Q: The target is a DUF1214 domain-containing protein from Bordetella, possibly one domain of it. What are the two sequences?
Target: RAMPAQARLGASLPEDVTAMLLLADAAGRPLEGGQRYVLRFEADQLPPAGALWSLNAYDAQGYPVGNGFNRYALGDRDPVRYNPDGSLELYLQRDPPGPDDQANWLPTGEGAPGVILRIYLPQASVLAGRWVPPAARRVEAADD
Starting binder, 90 residues: PSKEEVLSAMKKAVKNGDFSPFLELAEQSPQIMRMLRKTALVLITGNLEKYEKEIEDAFEDFKKKSKEISKKDIEELKEELIKELKEKLQ

Here is the predicted structure of the unmutated complex.
């Protein structure tokens, strides 16, 4: 289940940006190094942003993790692939996922990561705490 | 950042659940990001004993890297954070 207090860590930020820290998986376990996670937004549960939203990862030492191209963030301004039903699955892992999913990959670097979701011009449901991000679900390591 | 800014940020996070000031400092300092993350994990899990060594390790790294805050003051910040976490989890 999602960790409600964790999901609201950034709720007191200015109305032009709200940041939320994603540190645990759906089972309440802290994110671990070397593990793979899927962060799934249902179509009606995408971050409610008036402008845009983005995710950034930080490695175990607290440094931002680059993706080797534009670095930095993965968000709705990137050419991410949505599922046919409008939901979105993002892959939080150190190494790239399979080729069909690389557009949706947020590299997490070495060791246990931390992930920050930023919502720019957040809508009222974010400011009121009615919207919370989903928890990432831990997945088994892929073959190869 | 000053000792007072870090102390204020830690207190708002632990007492009020308001991590915004702590995160602003952490975005400019990997050492503060480590401290923030461990603080949040204690609050999420309710388990200070599990994370106390990791908190101490994060503060030791902060002592090695910080040029703005003395080692003595960083030790005091650590003691205050652990005190605040113990009080919160009672």
């Amino acid at each position: 289940r999602a960790m409600p207090a964790q999901a609201r860590l950034g709720a007191s930020l200015p109305e032009d940006v709200t940041a939320m820290l994603l540190l645990a998986d759906a089972a309440g376990r802290p994110l671990e190094g070397g593990q793979r996670y899927v962060l799934r937004f249902e179509a009606d549960q995408l971050p409610p942003a008036g402008a845009l939203w983005s995710l950034n990862a930080y490695d175990a030492q607290g440094y931002p993790v680059g993706n080797g191209f534009n670095r930095y963030a993965l968000g709705d301004r990137d050419p991410v692939r949505y599922n046919p039903d409008g939901s979105l699955e993002l892959y939080l892992q150190r190494d790239p996922p399979g080729p069909d999913d690389q557009a949706n990959w947020l590299p997490t670097g070495e060791g246990a990561p931390g992930v920050i979701l930023r919502i720019y011009l957040p809508q009222a449901s974010v400011l009121a705490g009615r919207w919370v991000p989903p928890a990432a679900r831990r997945v088994e390591a892929a073959d190869d | 950042p000053s000792k007072e800014e870090v102390l204020s940020a830690m207190k708002k996070a632990v007492k009020n659940g308001d991590f915004s000031p702590f995160l602003e400092l952490a975005e400019q300092s990997p050492q503060i990001m480590r401290m923030l993350r461990k603080t949040a994990l204690v609050l999420i899990t309710g388990n200070l004993e599990k994370y106390e060594k990791e908190i101490e390790d994060a503060f030791e790294d902060f002592k090695k890297k910080s040029k703005e805050i003395s080692k003595k003051d960083i030790e005091e910040l650590k003691e205050e954070l652990i005190k605040e976490l113990k009080e919160k989890l009672q």
Where does the binder sit?

A: On strand residues including the target's Leu21, Tyr58, Ile116 and Arg118, and on loops around its Leu23, Pro30, Ala60 to Tyr63, and Ala112 and Pro113. It is a greasy surface with exposed backbone and one notable positive charge. The binder meets it with helices 2 and 3. Every structure, contact and binding effect described here is the output of a prediction model; none has been measured in a laboratory.

Q: The first round joins Glu27→Ala/Arg37→Tyr. On helix 2, Glu27 forms a salt bridge with the target's Arg118. On helix 3, Arg37 packs against target Leu23, Ala60 and Pro113, and its side chain hydrogen-bonds to the backbone of Ala112 and Pro113. What happens?

A: The modelled interaction gets weaker, so the starting design stays the current lead. Ala27 has no steady contact, while Tyr37 still packs on Leu23 and Pro113, adds Ala112 and Gly114, and keeps a hydrogen bond to the backbone of Pro113. The pose also shifts. Losing the charge pair with Arg118 may contribute, but the two substitutions can't be separated.

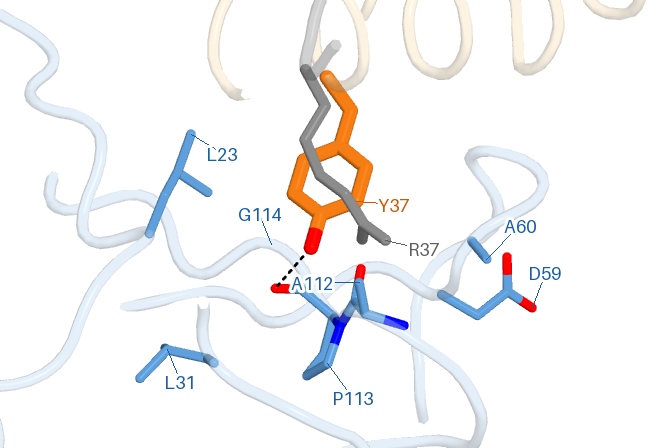
Arg37→Tyr on the binder, with the target's Leu23, Ala60, Ala112, Pro113 and Gly114; old side chain gray, new one orange, target residues blue. In every panel, a dashed line is a polar contact in that particular model; some don't hold up in repeat predictions, and the text doesn't count them.

Q: Next comes Arg34→His/Leu41→Arg, both on helix 3. Arg34 lies against the target's Gln61, and Leu41 against its Leu23 and Pro30. How does the pair fare?

A: Computed binding goes down sharply, and the lead is unchanged. The model no longer places the binder reliably, so there are no new contacts to interpret. One possibility is that a charge at 41 suits this greasy spot poorly in this setting, but the pair leaves that open.

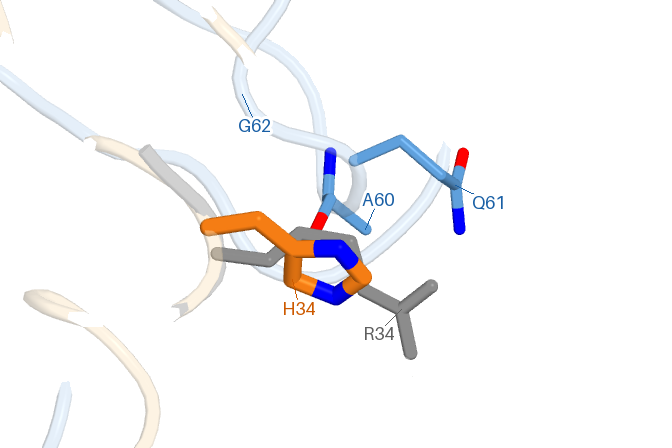
Arg34→His on the binder, with the target's Ala60, Gln61 and Gly62.

Q: What about Ala40→Ile alone? Ala40, on helix 3, makes only slight contact with the target's Leu21 and Leu23.

A: It is far inferior by the score, and Ala40 stays. Again the predicted placement can't be trusted. Isoleucine is much bulkier than alanine, so the likely problem is a lack of room.

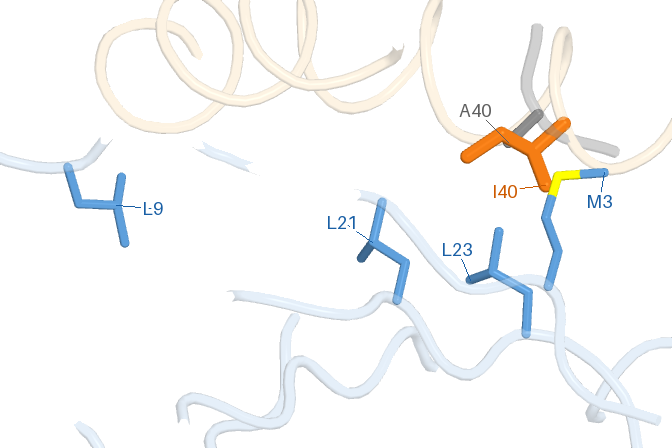
Ala40→Ile on the binder, with the target's Met3, Leu9, Leu21 and Leu23.

Q: Ile44→Gly removes a whole side chain from helix 3, one that packs on the target's Leu23. Does that matter?

A: Computed binding goes up, and Gly44 enters the current lead. Gly44 itself only grazes target Pro4. Elsewhere, Gln31 gains a hydrogen bond to Tyr63, Leu36 reaches Leu9, and Arg37 trades Leu23 and Pro113 for Leu21, while Leu41 leaves Pro30. With contacts both won and lost, the list doesn't clearly explain the gain.

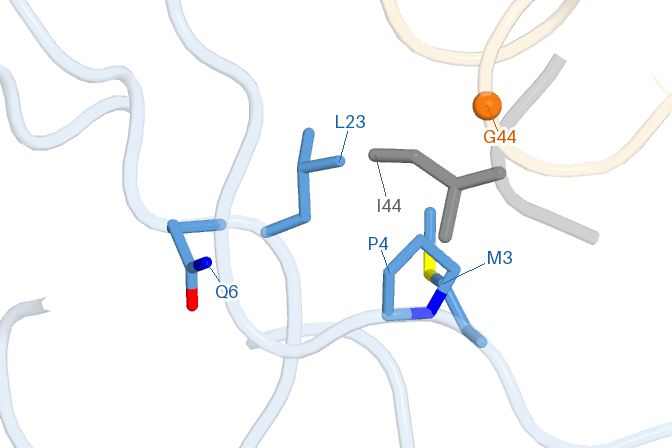
Ile44→Gly on the binder, with the target's Met3, Pro4, Gln6 and Leu23.

Q: Position 37 returns with Arg37→Met. In the current lead, Arg37 packs on the target's Leu21 and Gly114, and its side chain hydrogen-bonds to the backbone of Asp59, Ala112 and Pro113.

A: The substitution is superior by the score, and Met37 is carried forward. It packs on target Tyr58 and gives up all those hydrogen bonds. Perhaps an uncharged, flexible side chain suits this largely nonpolar neighborhood better than a charge that must shed water.

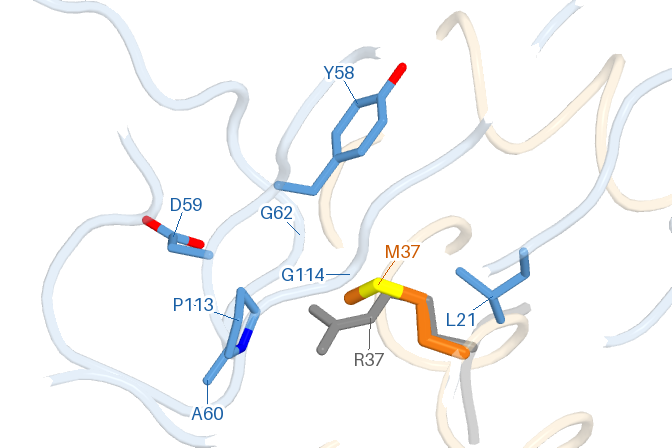
Arg37→Met on the binder, with the target's Leu21, Tyr58, Asp59, Ala60 and Pro113.

Q: Then Glu24→His/Leu41→Trp. Glu24, on helix 2, has no steady target contact; Leu41 now packs on the target's Met3.

A: Computed binding holds level, so neither change is kept. His24 touches nothing steadily, and Trp41 moves from Met3 to Leu23. One greasy contact replaces another, which may be why little changes.

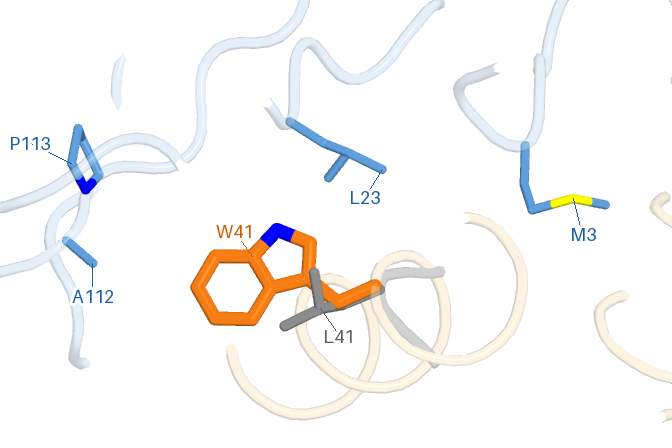
Leu41→Trp on the binder, with the target's Met3, Leu23, Ala112 and Pro113.

Q: Pro30→Lys sits on helix 3, where the proline packs on the target's Gly62 and Tyr63. What does lysine do?

A: The modelled interaction gets much weaker, and Pro30 stays. No dependable pose remains. A long, charged chain is probably a poor substitute for a compact, nonpolar one against this loop.

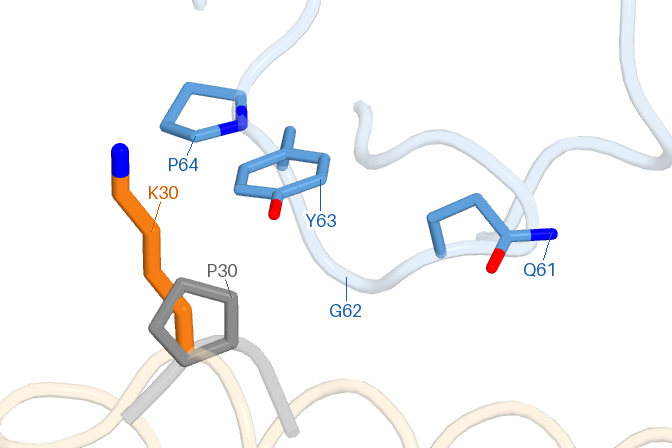
Pro30→Lys on the binder, with the target's Gln61, Gly62, Tyr63 and Pro64.

Q: Leu41→Phe gives position 41 an aromatic ring without a partner substitution. The leucine still packs on the target's Met3.

A: There is no real difference by the score, and the lead keeps leucine. Phe41 holds Met3 and adds Leu23, yet the extra contact earns no predicted gain. The swap keeps the same nonpolar character.

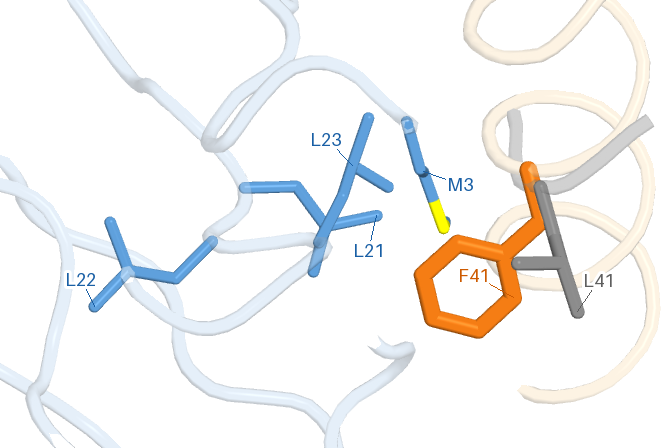
Leu41→Phe on the binder, with the target's Met3, Leu21, Leu22 and Leu23.

Q: Phe19→Asn/Met33→Thr changes both helices. Phe19, on helix 2, packs on the target's Leu9; Met33, on helix 3, packs on its Tyr58, Gly62 and Ile116.

A: Computed binding falls a long way, and both original residues remain. Asn19 merely brushes target Leu21, Thr33 keeps Tyr58 and Gly62 but loses Ile116, and the pose shifts. Smaller, more polar side chains probably cover this greasy surface less well, though the share owed to each is unknown.

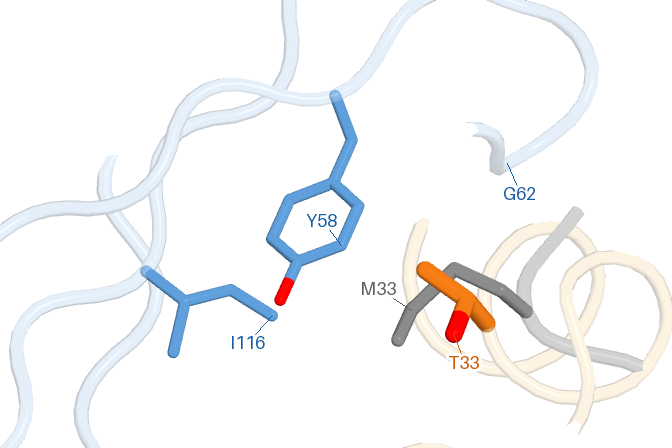
Met33→Thr on the binder, with the target's Tyr58, Gly62 and Ile116.

Q: Ser20→Phe/Gln31→Val follows. The side chain of Ser20, on helix 2, hydrogen-bonds to the backbone of the target's Ala11; Gln31, on helix 3, hydrogen-bonds to its Tyr63.

A: The score barely moves, and the lead stands. Phe20 spreads over Gly10, Ala11, Ser12, Val17 and Ala19, while Val31 only skims Gln61. New nonpolar contact may offset the lost hydrogen bonds, but the joint test can't confirm it.

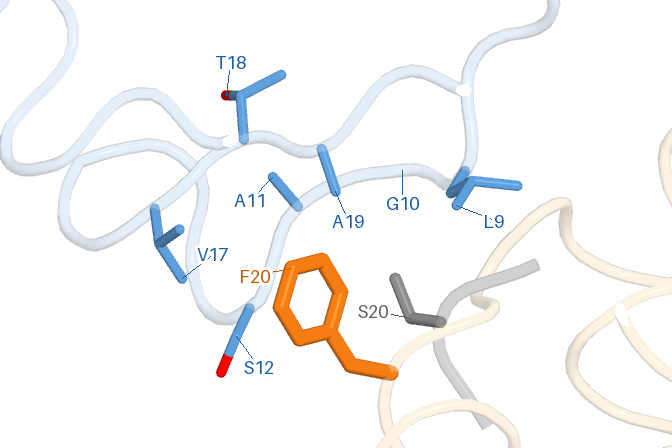
Ser20→Phe on the binder, with the target's Gly10, Ala11, Ser12, Val17 and Ala19.

Q: Now Leu23→Tyr/Arg34→Ala. The binder's Leu23, on helix 2, lightly touches the target's Leu9, Ala19, Ile116 and Arg118; Arg34 packs on its Gln61.

A: Computed binding is essentially unchanged, so the lead is too. Tyr23 packs on Leu9, Gly10 and Ala19 and hydrogen-bonds to Arg118. Ala34 still meets Gln61, Glu24 gains a hydrogen bond to Ser12, and Met37 reaches Leu21. Why so many added contacts bring no gain isn't clear from the model.

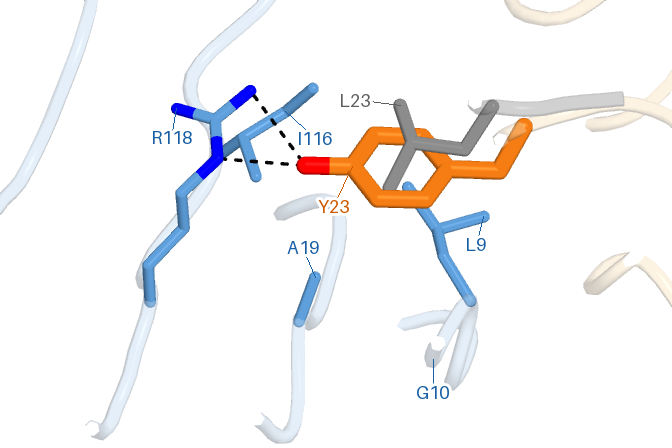
Leu23→Tyr on the binder, with the target's Leu9, Gly10, Ala19, Ile116 and Arg118.

Q: Gly44→Lys puts a long, charged side chain where glycine only grazes the target's Pro4. Does it find a partner?

A: Hardly: Lys44 just skims target Ala24. The prediction is level with the current lead, which keeps glycine. With no acidic partner in contact, the added charge has little to work with.

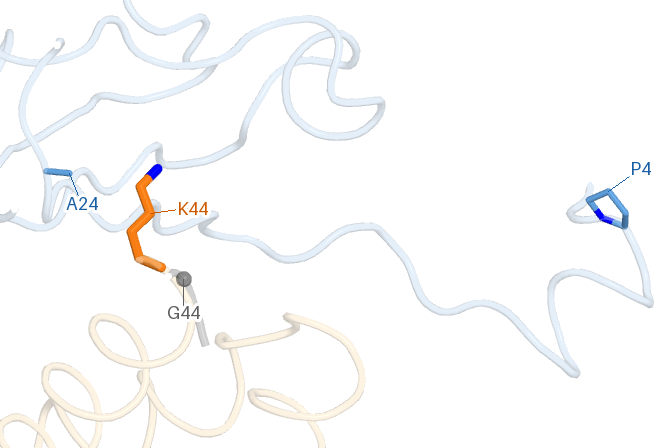
Gly44→Lys on the binder, with the target's Pro4 and Ala24.

Q: Arg34→Ile tests a nonpolar, branched side chain where arginine packs on the target's Gln61.

A: It is inferior by the score, and Arg34 stays. Ile34 touches both Gln61 and Gly62, but the pose shifts and Gln31 loses its hydrogen bond to Tyr63. A bulky nonpolar group may fit poorly beside polar Gln61.

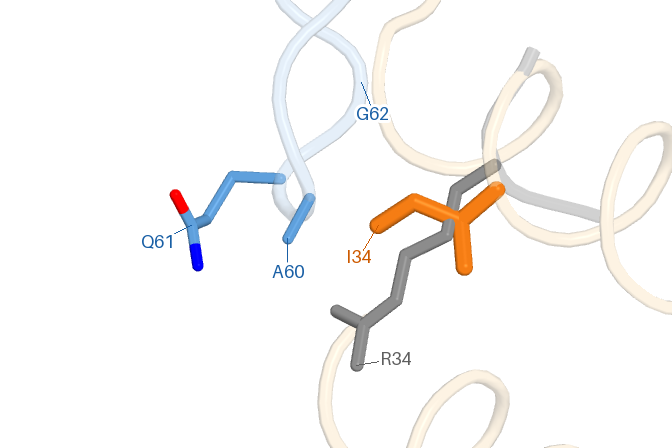
Arg34→Ile on the binder, with the target's Ala60, Gln61 and Gly62.

Q: And Arg34→Ala by itself, starting from that same contact with the target's Gln61?

A: Computed binding stays about where it was, and the lead keeps arginine. Ala34 still packs on Gln61. The arginine's charge and length seem to add little here, and small alanine avoids the bulk of isoleucine.

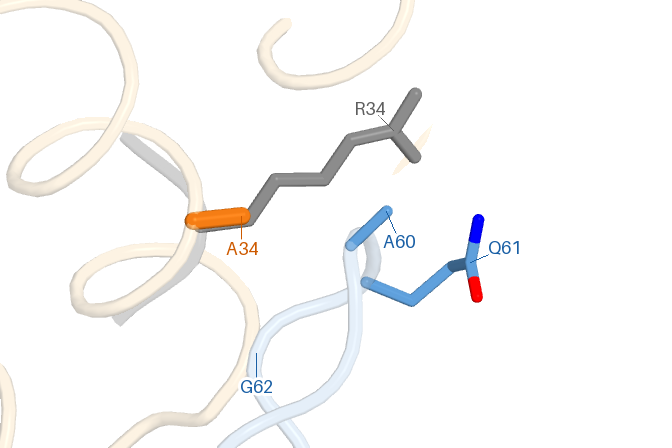
Arg34→Ala on the binder, with the target's Ala60, Gln61 and Gly62.

Q: Pro30→Met keeps position 30 nonpolar but swaps the rigid ring for a flexible chain. The proline packs on the target's Gly62 and Tyr63.

A: The modelled interaction weakens drastically, and the proline remains. No trustworthy pose survives. Since methionine is nonpolar too, greasiness alone is evidently not enough; proline's compact, rigid shape may matter.

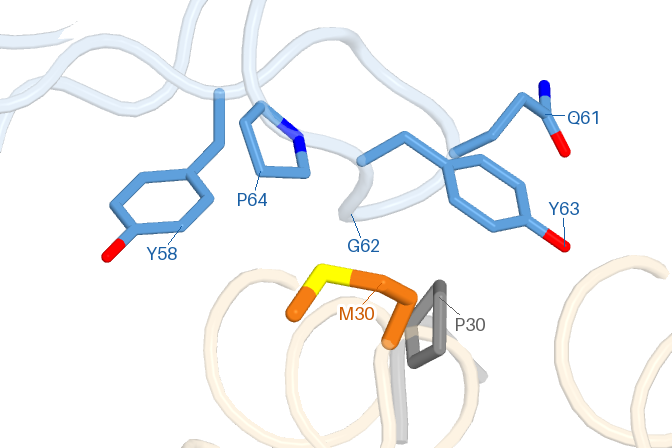
Pro30→Met on the binder, with the target's Tyr58, Gln61, Gly62, Tyr63 and Pro64.

Q: Leu41→Arg/Gly44→Ile revisits two positions on helix 3. Leu41 packs on the target's Met3, and Gly44 grazes its Pro4.

A: This pair is superior by the score and becomes the current lead. Arg41 packs on Pro30, and its side chain hydrogen-bonds to the backbone of Leu31. Ile44 packs on Leu23, Ala24 and Pro30. The pose shifts: Phe19 reaches Leu21, Arg34 hydrogen-bonds to Gln61, Thr45 meets Pro30, and Met37 leaves Tyr58. Polar reach beside nonpolar packing is a plausible reason, but neither substitution is tested alone here.

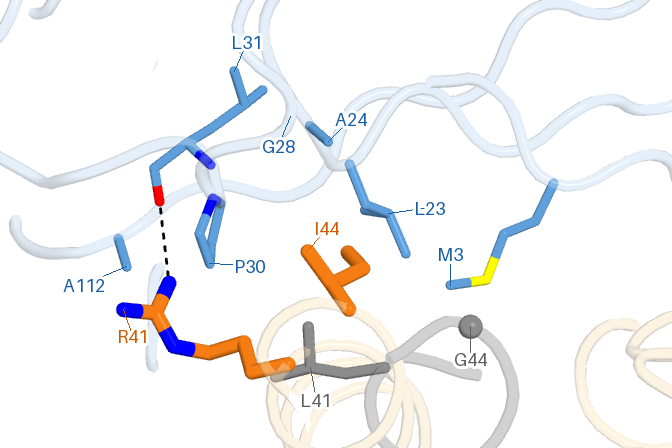
Leu41→Arg/Gly44→Ile on the binder, with the target's Met3, Leu23, Ala24, Pro30 and Leu31.

Q: Which design ends up best?

A: That last lead, predicted to be far better than the start. Because Ile44 is restored, it differs from the starting sequence only by Arg37→Met and Leu41→Arg.
Final binder: PSKEEVLSAMKKAVKNGDFSPFLELAEQSPQIMRMLMKTARVLITGNLEKYEKEIEDAFEDFKKKSKEISKKDIEELKEELIKELKEKLQ

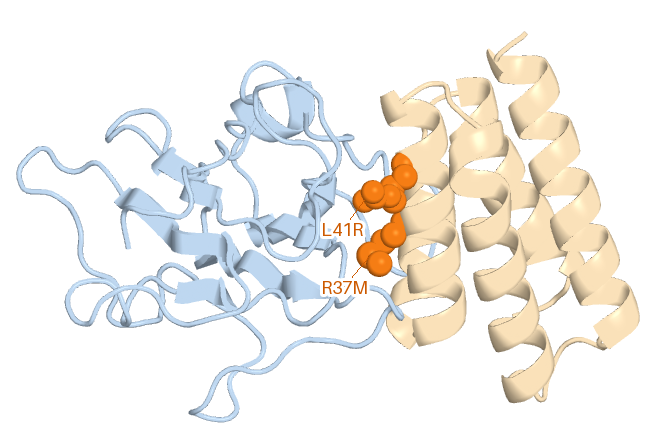
The whole final complex, target pale blue and binder pale orange, with side chains that differ from the start as orange spheres.

Q: What, then, does this target want from a binder?

A: The predictions favor nonpolar side chains over the target's Leu21, Tyr58 and Ile116. Phe19 and Met33 serve there, and replacing both with smaller polar residues is costly, though their shares are unknown. Pro30 looks hardest to replace, since both lysine and methionine fail. Position 40 should stay small.

Glu27 is worth keeping for its salt bridge with Arg118, with the caution that its loss is tested only alongside a change at 37. At 37, methionine is favored over arginine; tyrosine is tested only with Glu27 removed. At 34, arginine or alanine will do, while isoleucine is best avoided.

Positions 41 and 44 depend on their surroundings. Arginine at 41 accompanies a collapse when paired with His34, but a gain when paired with Ile44 in the later lead. Leucine, phenylalanine and tryptophan there score alike. Glycine at 44 helps early, lysine adds nothing to it, and isoleucine returns to advantage beside Arg41. The broader lesson is to cover the greasy patch, reach exposed backbone where a polar side chain can, and retest a position when its neighbors change, because more contacts don't always mean stronger predicted binding.